# Designing a minibinder for a CDC48 N-terminal subdomain protein

The surface our binder covers is a helical stretch of the target, where hydrophobic side chains lie among lysines and acidic residues. The target is a CDC48 N-terminal subdomain domain-containing protein from Thermoprotei, and the binder has 92 residues. Every structure and outcome here is a computed prediction, and none is measured in an experiment.

Here is the target: MYVVSEKAAEEGKKRDIKALVAVIPPATQLRKREGPKVKERRIRVRLKPDIKEGELHISPSLAQELSIKEVAELSVPGKKKMRFKAVLDDKVPVNEVWVSEEVMKERGVADNTLATVRGA

And here is the starting binder: SLRKRRIVEEFMRKLKKIDIYHNEPEYVANLAWNILRNLIRPYLSKSILEEMRKEFFRIFIDYDEEMITRKQLKIMYKTMKNLAKIFVKFIP

The predicted pose of the binder on its target:
Amino acid sequence: MYVVSEKAAEEGKKRDIKALVAVIPPATQLRKREGPKVKERRIRVRLKPDIKEGELHISPSLAQELSIKEVAELSVPGKKKMRFKAVLDDKVPVNEVWVSEEVMKERGVADNTLATVRGA
Amino acid sequence: SLRKRRIVEEFMRKLKKIDIYHNEPEYVANLAWNILRNLIRPYLSKSILEEMRKEFFRIFIDYDEEMITRKQLKIMYKTMKNLAKIFVKFIP
């Protein structure tokens, strides 16, 4: 009986955990972001040795689609959000953004990493 | 118990050292979970820890660091302290 009840006790604990936590609102639900929906795009981050620190090169068509004017925000999973001066560059493929190789390697971001870009 | 109280206090001490203003919410959440997990995992099964992890991320995810105020920060810390208090109830 006690051997079988160990699994039953664990399932009971899982239910108790859910029940007790259910009365705690998520921290972010206390103040939800309100405002215009900001378009964003999942893209590949390419690391280039000739891109200046603080710059993100992006195709003009993608920048227009995302309403990116002067500042782009790059979100790499597991990393702090990064903000860059947006530079419109016809050489950049529409599904990529180009950033400084040196800076991004220091931050642990590999070439061709999938990330999200948006206007800031 | 004294052990449970010390775990909660140590979690909060380390949590408050995380720079939430200059780090992504997901990164902060991962650091915070790792802190709490390391304090409680000697006492809990992997199955219970996984359930706690799911609940932790459901609560902690998606705060907006651009809009966080002192009032919101206090609420976030109170929420995380309450969550830790719940989790330590399951320690023997």

We compare each design with the template, the best design so far. Mutated residues always belong to the binder, and the residues they touch belong to the target.

## 1. M52N/I59K

We begin in the binder's third helix, where M52 rests on the target's I17, and I59 on V21 and I24. The pair of mutations is predicted to weaken binding sharply, and the model cannot place the binder reliably. Polar side chains probably suit this greasy patch poorly, though we cannot divide the blame.

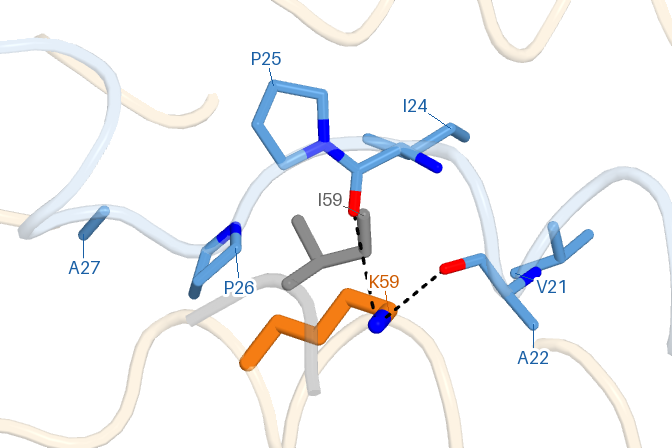
I59K near the target's V21 and I24, with the old side chain gray, the new one orange and target residues blue. In every panel, a dashed line is a polar contact in that particular model; the description keeps to bonds found in a majority of the models.

## 2. S45M/S47D/M52A

S45 and S47 hydrogen-bond to the target's E10 and K14, while M52 covers I17. Predicted binding is reduced, again without a dependable pose. Methionine lacks serine's hydroxyl and alanine offers little to pack against I17, so either loss could contribute.

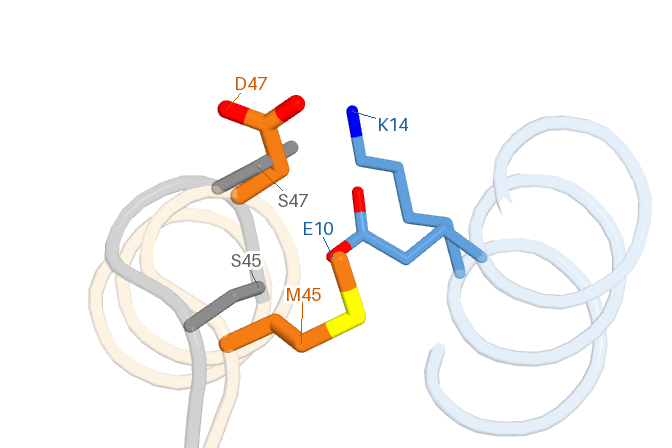
S47D and S45M beside the target's E10 and K14, laid onto the earlier pose.

## 3. I68T

I68 sits in a binder loop and has no lasting contact with the target. Threonine here is predicted to improve binding greatly, and this design becomes the template.

T68 lies against the target's R41 and forms a backbone-to-backbone hydrogen bond with R42. Elsewhere, the backbone of the binder's Y21 bonds to R42, and its H22 packs against A115 and hydrogen-bonds to T116. A small, polar side chain may let the loop settle beside the target's arginine-rich strand, bringing other parts of the binder into reach.

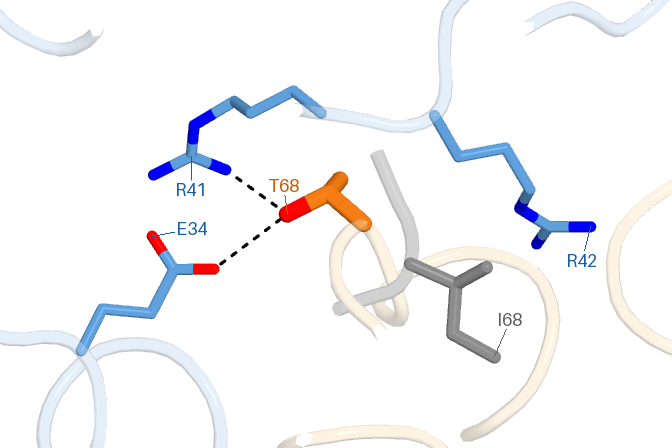
I68T near the target's E34, R41 and R42, with the old binder laid onto the new pose.

## 4. M67G/T68L

Both M67 and T68 hydrogen-bond through their backbones to the target's R42. This design is far less likely to bind, by the model, and its position becomes uncertain. Backbone bonds still depend on side chains: glycine may loosen the loop, and leucine restores hydrophobic bulk like that of the original isoleucine.

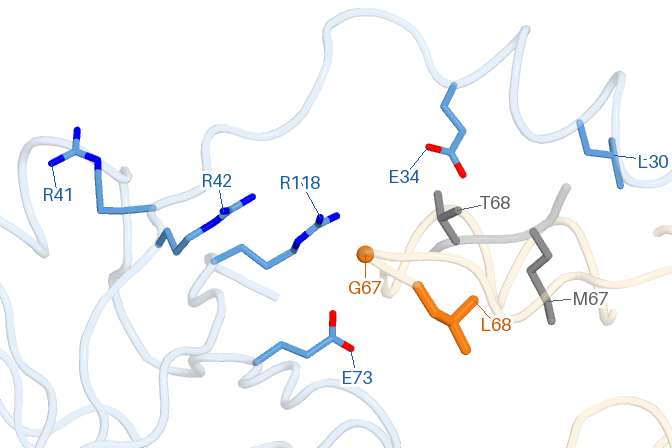
T68L and M67G near the target's L30, E34, R41 and R42.

## 5. I48Y

I48, early in the third helix, leans on the target's E10 and K13. Tyrosine is predicted to impair binding. It touches K13 and I17, while the binder's S47 takes over from S45 in bonding to E10, and its F90 leaves K13. The larger ring probably displaces its neighbors.

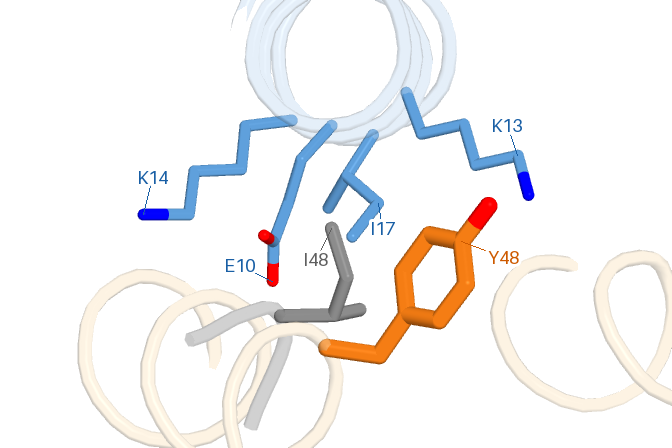
I48Y among the target's E10, K13, K14 and I17.

## 6. Y63L/I75M

Y63 hydrogen-bonds to the target's Q29 and P25 backbone, and lies against P26, A27 and L30. I75, in the fourth helix, meets L30 and R33. The combination is predicted to be very harmful, with no convincing pose. Leucine lacks tyrosine's ring and hydroxyl, a plausible cause, but methionine may contribute too.

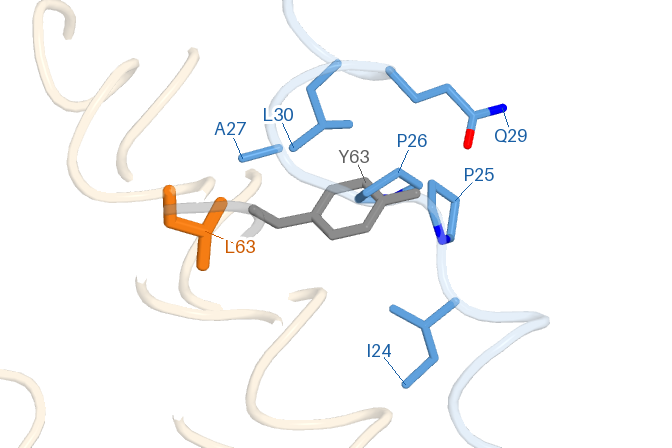
Y63L beside the target's P25, P26, A27, Q29 and L30.

## 7. F87W

F87, in the fourth helix, only grazes the target's I17 and V21. Tryptophan is predicted to weaken binding severely, and no reliable pose emerges. Such light contacts do not explain this. Perhaps the bigger ring disturbs the packing of the binder's own helices.

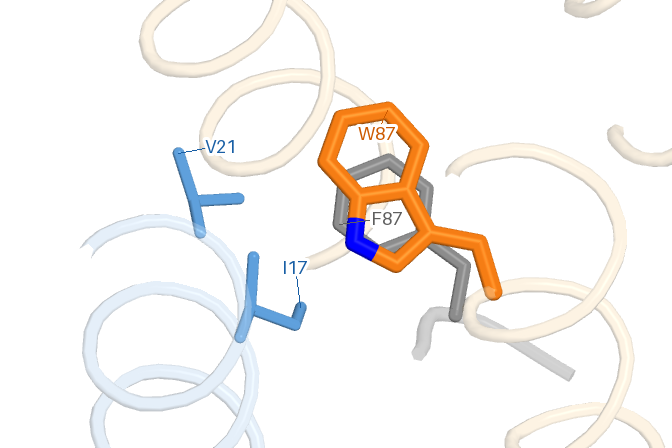
F87W near the target's I17 and V21.

## 8. Y63D

Now Y63 changes alone, at its site between the target's P25 and L30. Predicted binding is greatly reduced, and the placement is again uncertain. Considering both aspartate and the earlier leucine, we can infer that the site favors a long aromatic side chain that both packs and hydrogen-bonds.

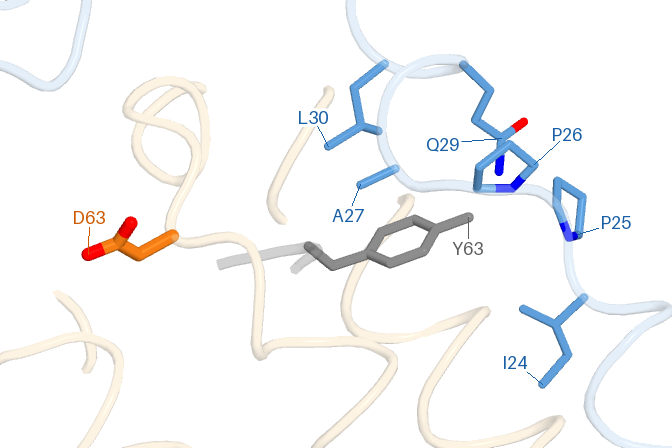
Y63D near the target's P25, P26, A27, Q29 and L30, laid onto the earlier pose.

## 9. R58A/I75F

R58 brushes the target's V21, and I75 sits against L30 and R33. Together, the mutations are predicted to impair binding badly.

The binder shifts: A58 now skims P77 and L114, and F75 covers P25, P26, A27 and L30. The binder's D64 and M67 pick up R31, but its Y21 lets go of R42 and its H22 leaves P77. Phenylalanine's bulk may force the move, although we cannot rule out the loss of arginine.

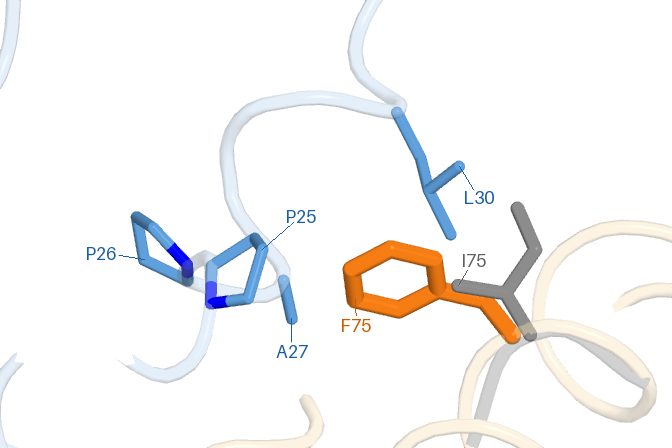
I75F against the target's P25, P26, A27 and L30, with the old binder laid onto the new pose.

## 10. D62L

D62, in the third helix, touches the target's A27 and hydrogen-bonds to its backbone. With leucine, the design is much less likely to bind, by the model. L62 finds no stable partner, and the binder's Y21 and H22 lose hold of R42 and A115. A hydrophobic group at this polar spot seems to unsettle contacts well beyond its own.

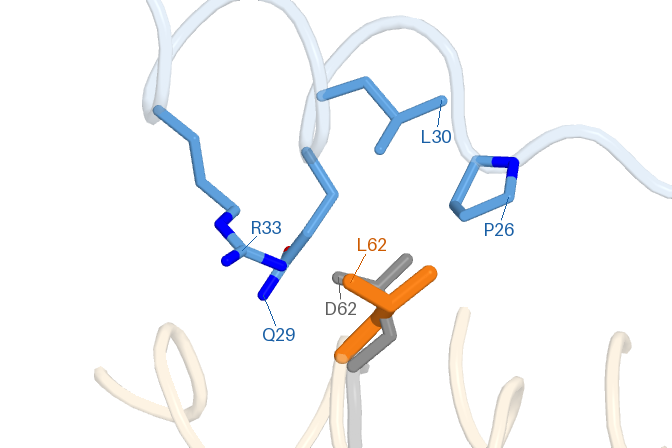
D62L near the target's P26, Q29, L30 and R33, with the old binder laid onto the new pose.

## 11. E24I/D64E/E66R

These acidic residues form salt bridges with the target's arginines: E24 with R44, D64 with R42, and E66 with R31. The set is predicted to be harmful. E64 keeps its bonds, but I24 loses contact and R66 retains only packing on A27. The likely cost is giving up negative charge, and adding positive charge, opposite a basic surface.

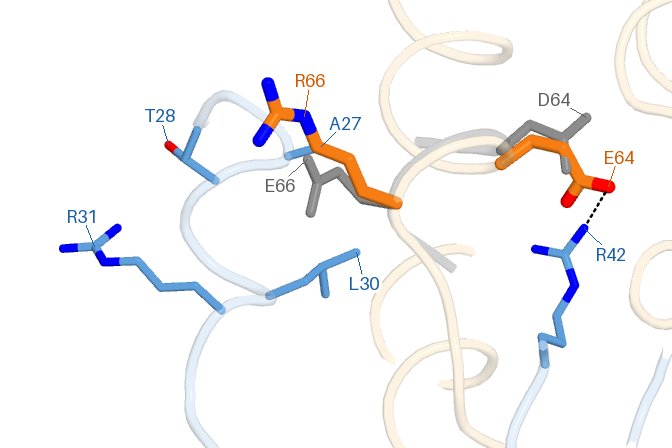
E66R and D64E near the target's A27, R31 and R42.

## 12. E55Q/D64H

E55 lies against the target's V21, while D64 holds R42 through a backbone hydrogen bond and a salt bridge. This pair is predicted to strengthen binding, and we carry both mutations forward.

Q55 stays on V21. H64 keeps the backbone bond and trades the salt bridge for a hydrogen bond, and the binder's T69 reaches R41. Neutral glutamine may suit a valine neighbor better, but neither mutation is tested alone. The binder's E51 also loses its salt bridge to K18, and its D62 the bond to A27, so neither bond appears essential.

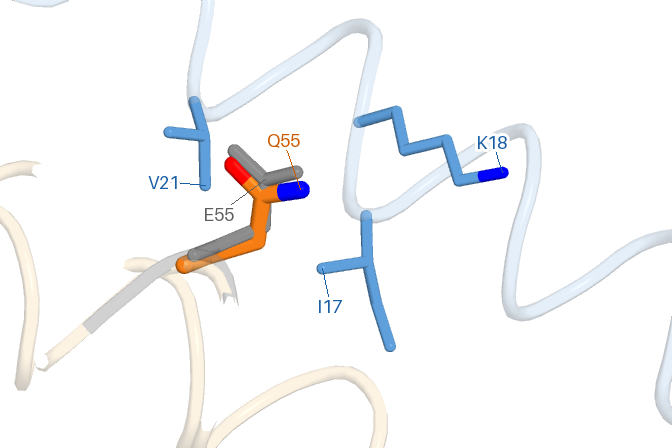
E55Q beside the target's I17, K18 and V21.

## 13. E51D/K89E/F90W

E51 rests on the target's K14 and K18, K89 just reaches L20, and F90 spreads across K13, D16, I17 and L20. Predicted binding is essentially unchanged, so we keep the template.

D51 only brushes I17, E89 has no persistent contact, and W90 keeps I17 and L20. The binder's I59 gains I24, while its S45 and S47 lose their hydrogen bonds. Preserving the hydrophobic contacts may matter more here than preserving the polar rim.

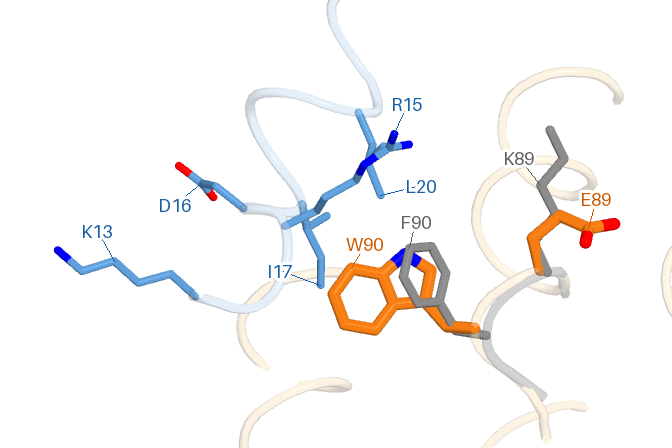
F90W and K89E near the target's K13, D16, I17 and L20.

## 14. Y21E/P25W/F90R

The binder's Y21 packs against the target's R42 and bonds to it through the backbone. Its P25 grazes R44, and F90 covers the helix around I17 and L20. Predicted binding is drastically reduced, with no trustworthy pose. Losing aromatic packing at both sites is a plausible reason, though tryptophan may also disturb the binder's second helix.

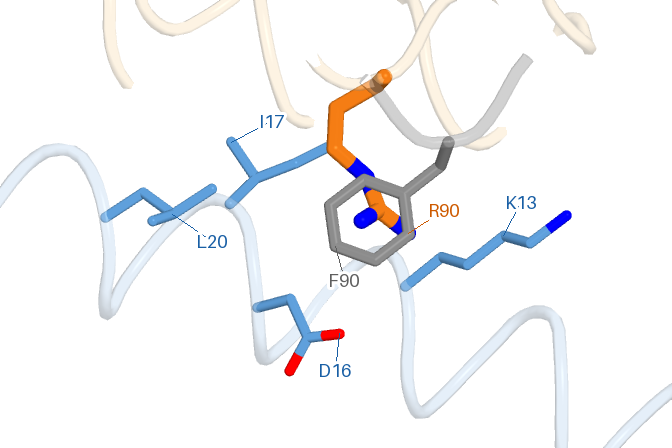
F90R facing the target's K13, D16, I17 and L20.

## 15. E26K/K71L/K78E

None of these residues, in the second and fourth helices, touches the target consistently. The mutations are predicted to be helpful, and this design becomes the template.

L71 now packs against the target's E34, while K26 and E78 remain out of contact. The binder's I48 gains I17, and its I75 gains R33. Leucine may extend the packing along this edge, but the charge swaps could also help indirectly.

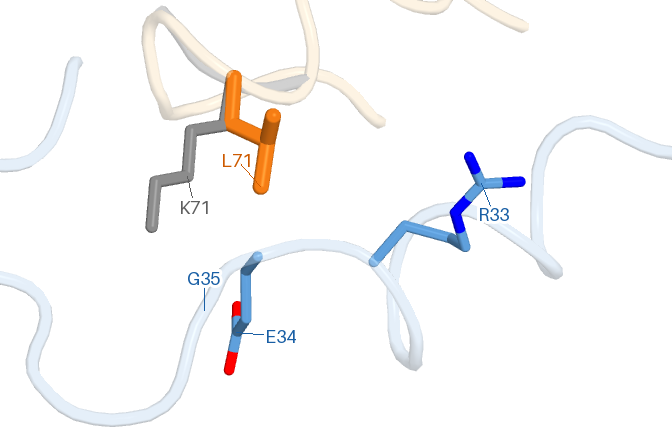
K71L beside the target's R33, E34 and G35.

## 16. E65D/E66D/F87Y

E65 lightly touches the target's R42, E66 meets A27 and L30 and pairs with R31, and F87 skims I17 and V21. These conservative mutations are predicted to weaken binding substantially, and the template stands.

D65 and Y87 keep their light contacts, and D66 keeps the salt bridge while exchanging L30 for packing on T28 and R31. The binder's D62 regains A27, but its H64 and T68 lose hydrogen bonds to R42 and R41, and its I48 leaves I17. Shorter acids may tug on the adjoining loop, or position 87 may again resist a larger ring.

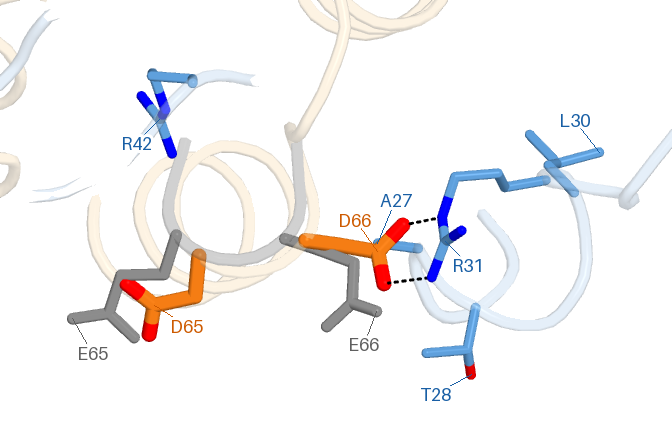
E66D and E65D near the target's A27, T28, L30, R31 and R42.

## What this target wants

The best design is design 15, which carries E26K/E55Q/D64H/I68T/K71L/K78E. It has a confidently modelled interface and is far more likely to bind, by the model, than the starting binder.

Its sequence is: SLRKRRIVEEFMRKLKKIDIYHNEPKYVANLAWNILRNLIRPYLSKSILEEMRKQFFRIFIDYHEEMTTRLQLKIMYETMKNLAKIFVKFIP

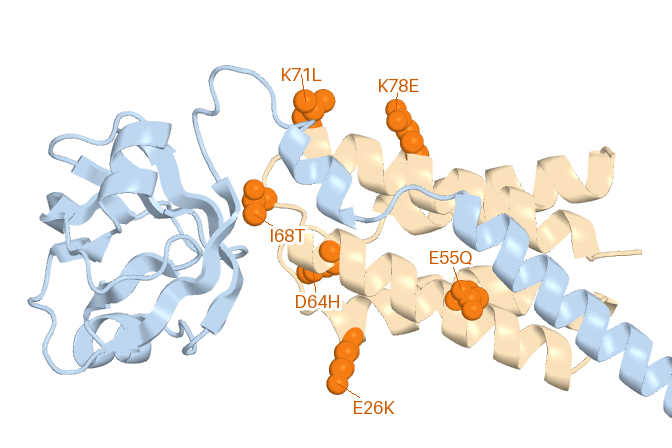
The final complex, with the target pale blue, the binder pale orange and side chains that differ from the start as orange spheres.

The predictions favor a binder that holds both the target's helices and its strands. Over the target's I17, L20, V21 and I24, they favor hydrophobic side chains: the binder's I48, M52, I59, L83 and I86, with an aromatic ring at 90. Around the target's P25 to E34, they favor the binder's Y63 for packing and hydrogen bonding, a polar residue such as aspartate at 62, and aliphatic residues at 71 and 75.

At the target's R41 and R42, the clearest preference is a small, polar threonine at binder position 68, supported by backbone bonds from Y21, H64 and M67. The binder's H22 extends this site to the target's A115 and T116, and its E24 and E66 pair with R44 and R31.

The predictions argue against larger rings at binder positions 48 and 87, hydrophobic bulk at 62 and 68, and replacing Y63. With less certainty, since these mutations come in groups, they also argue against charge on the hydrophobic face and against removing the acids at 24 and 66.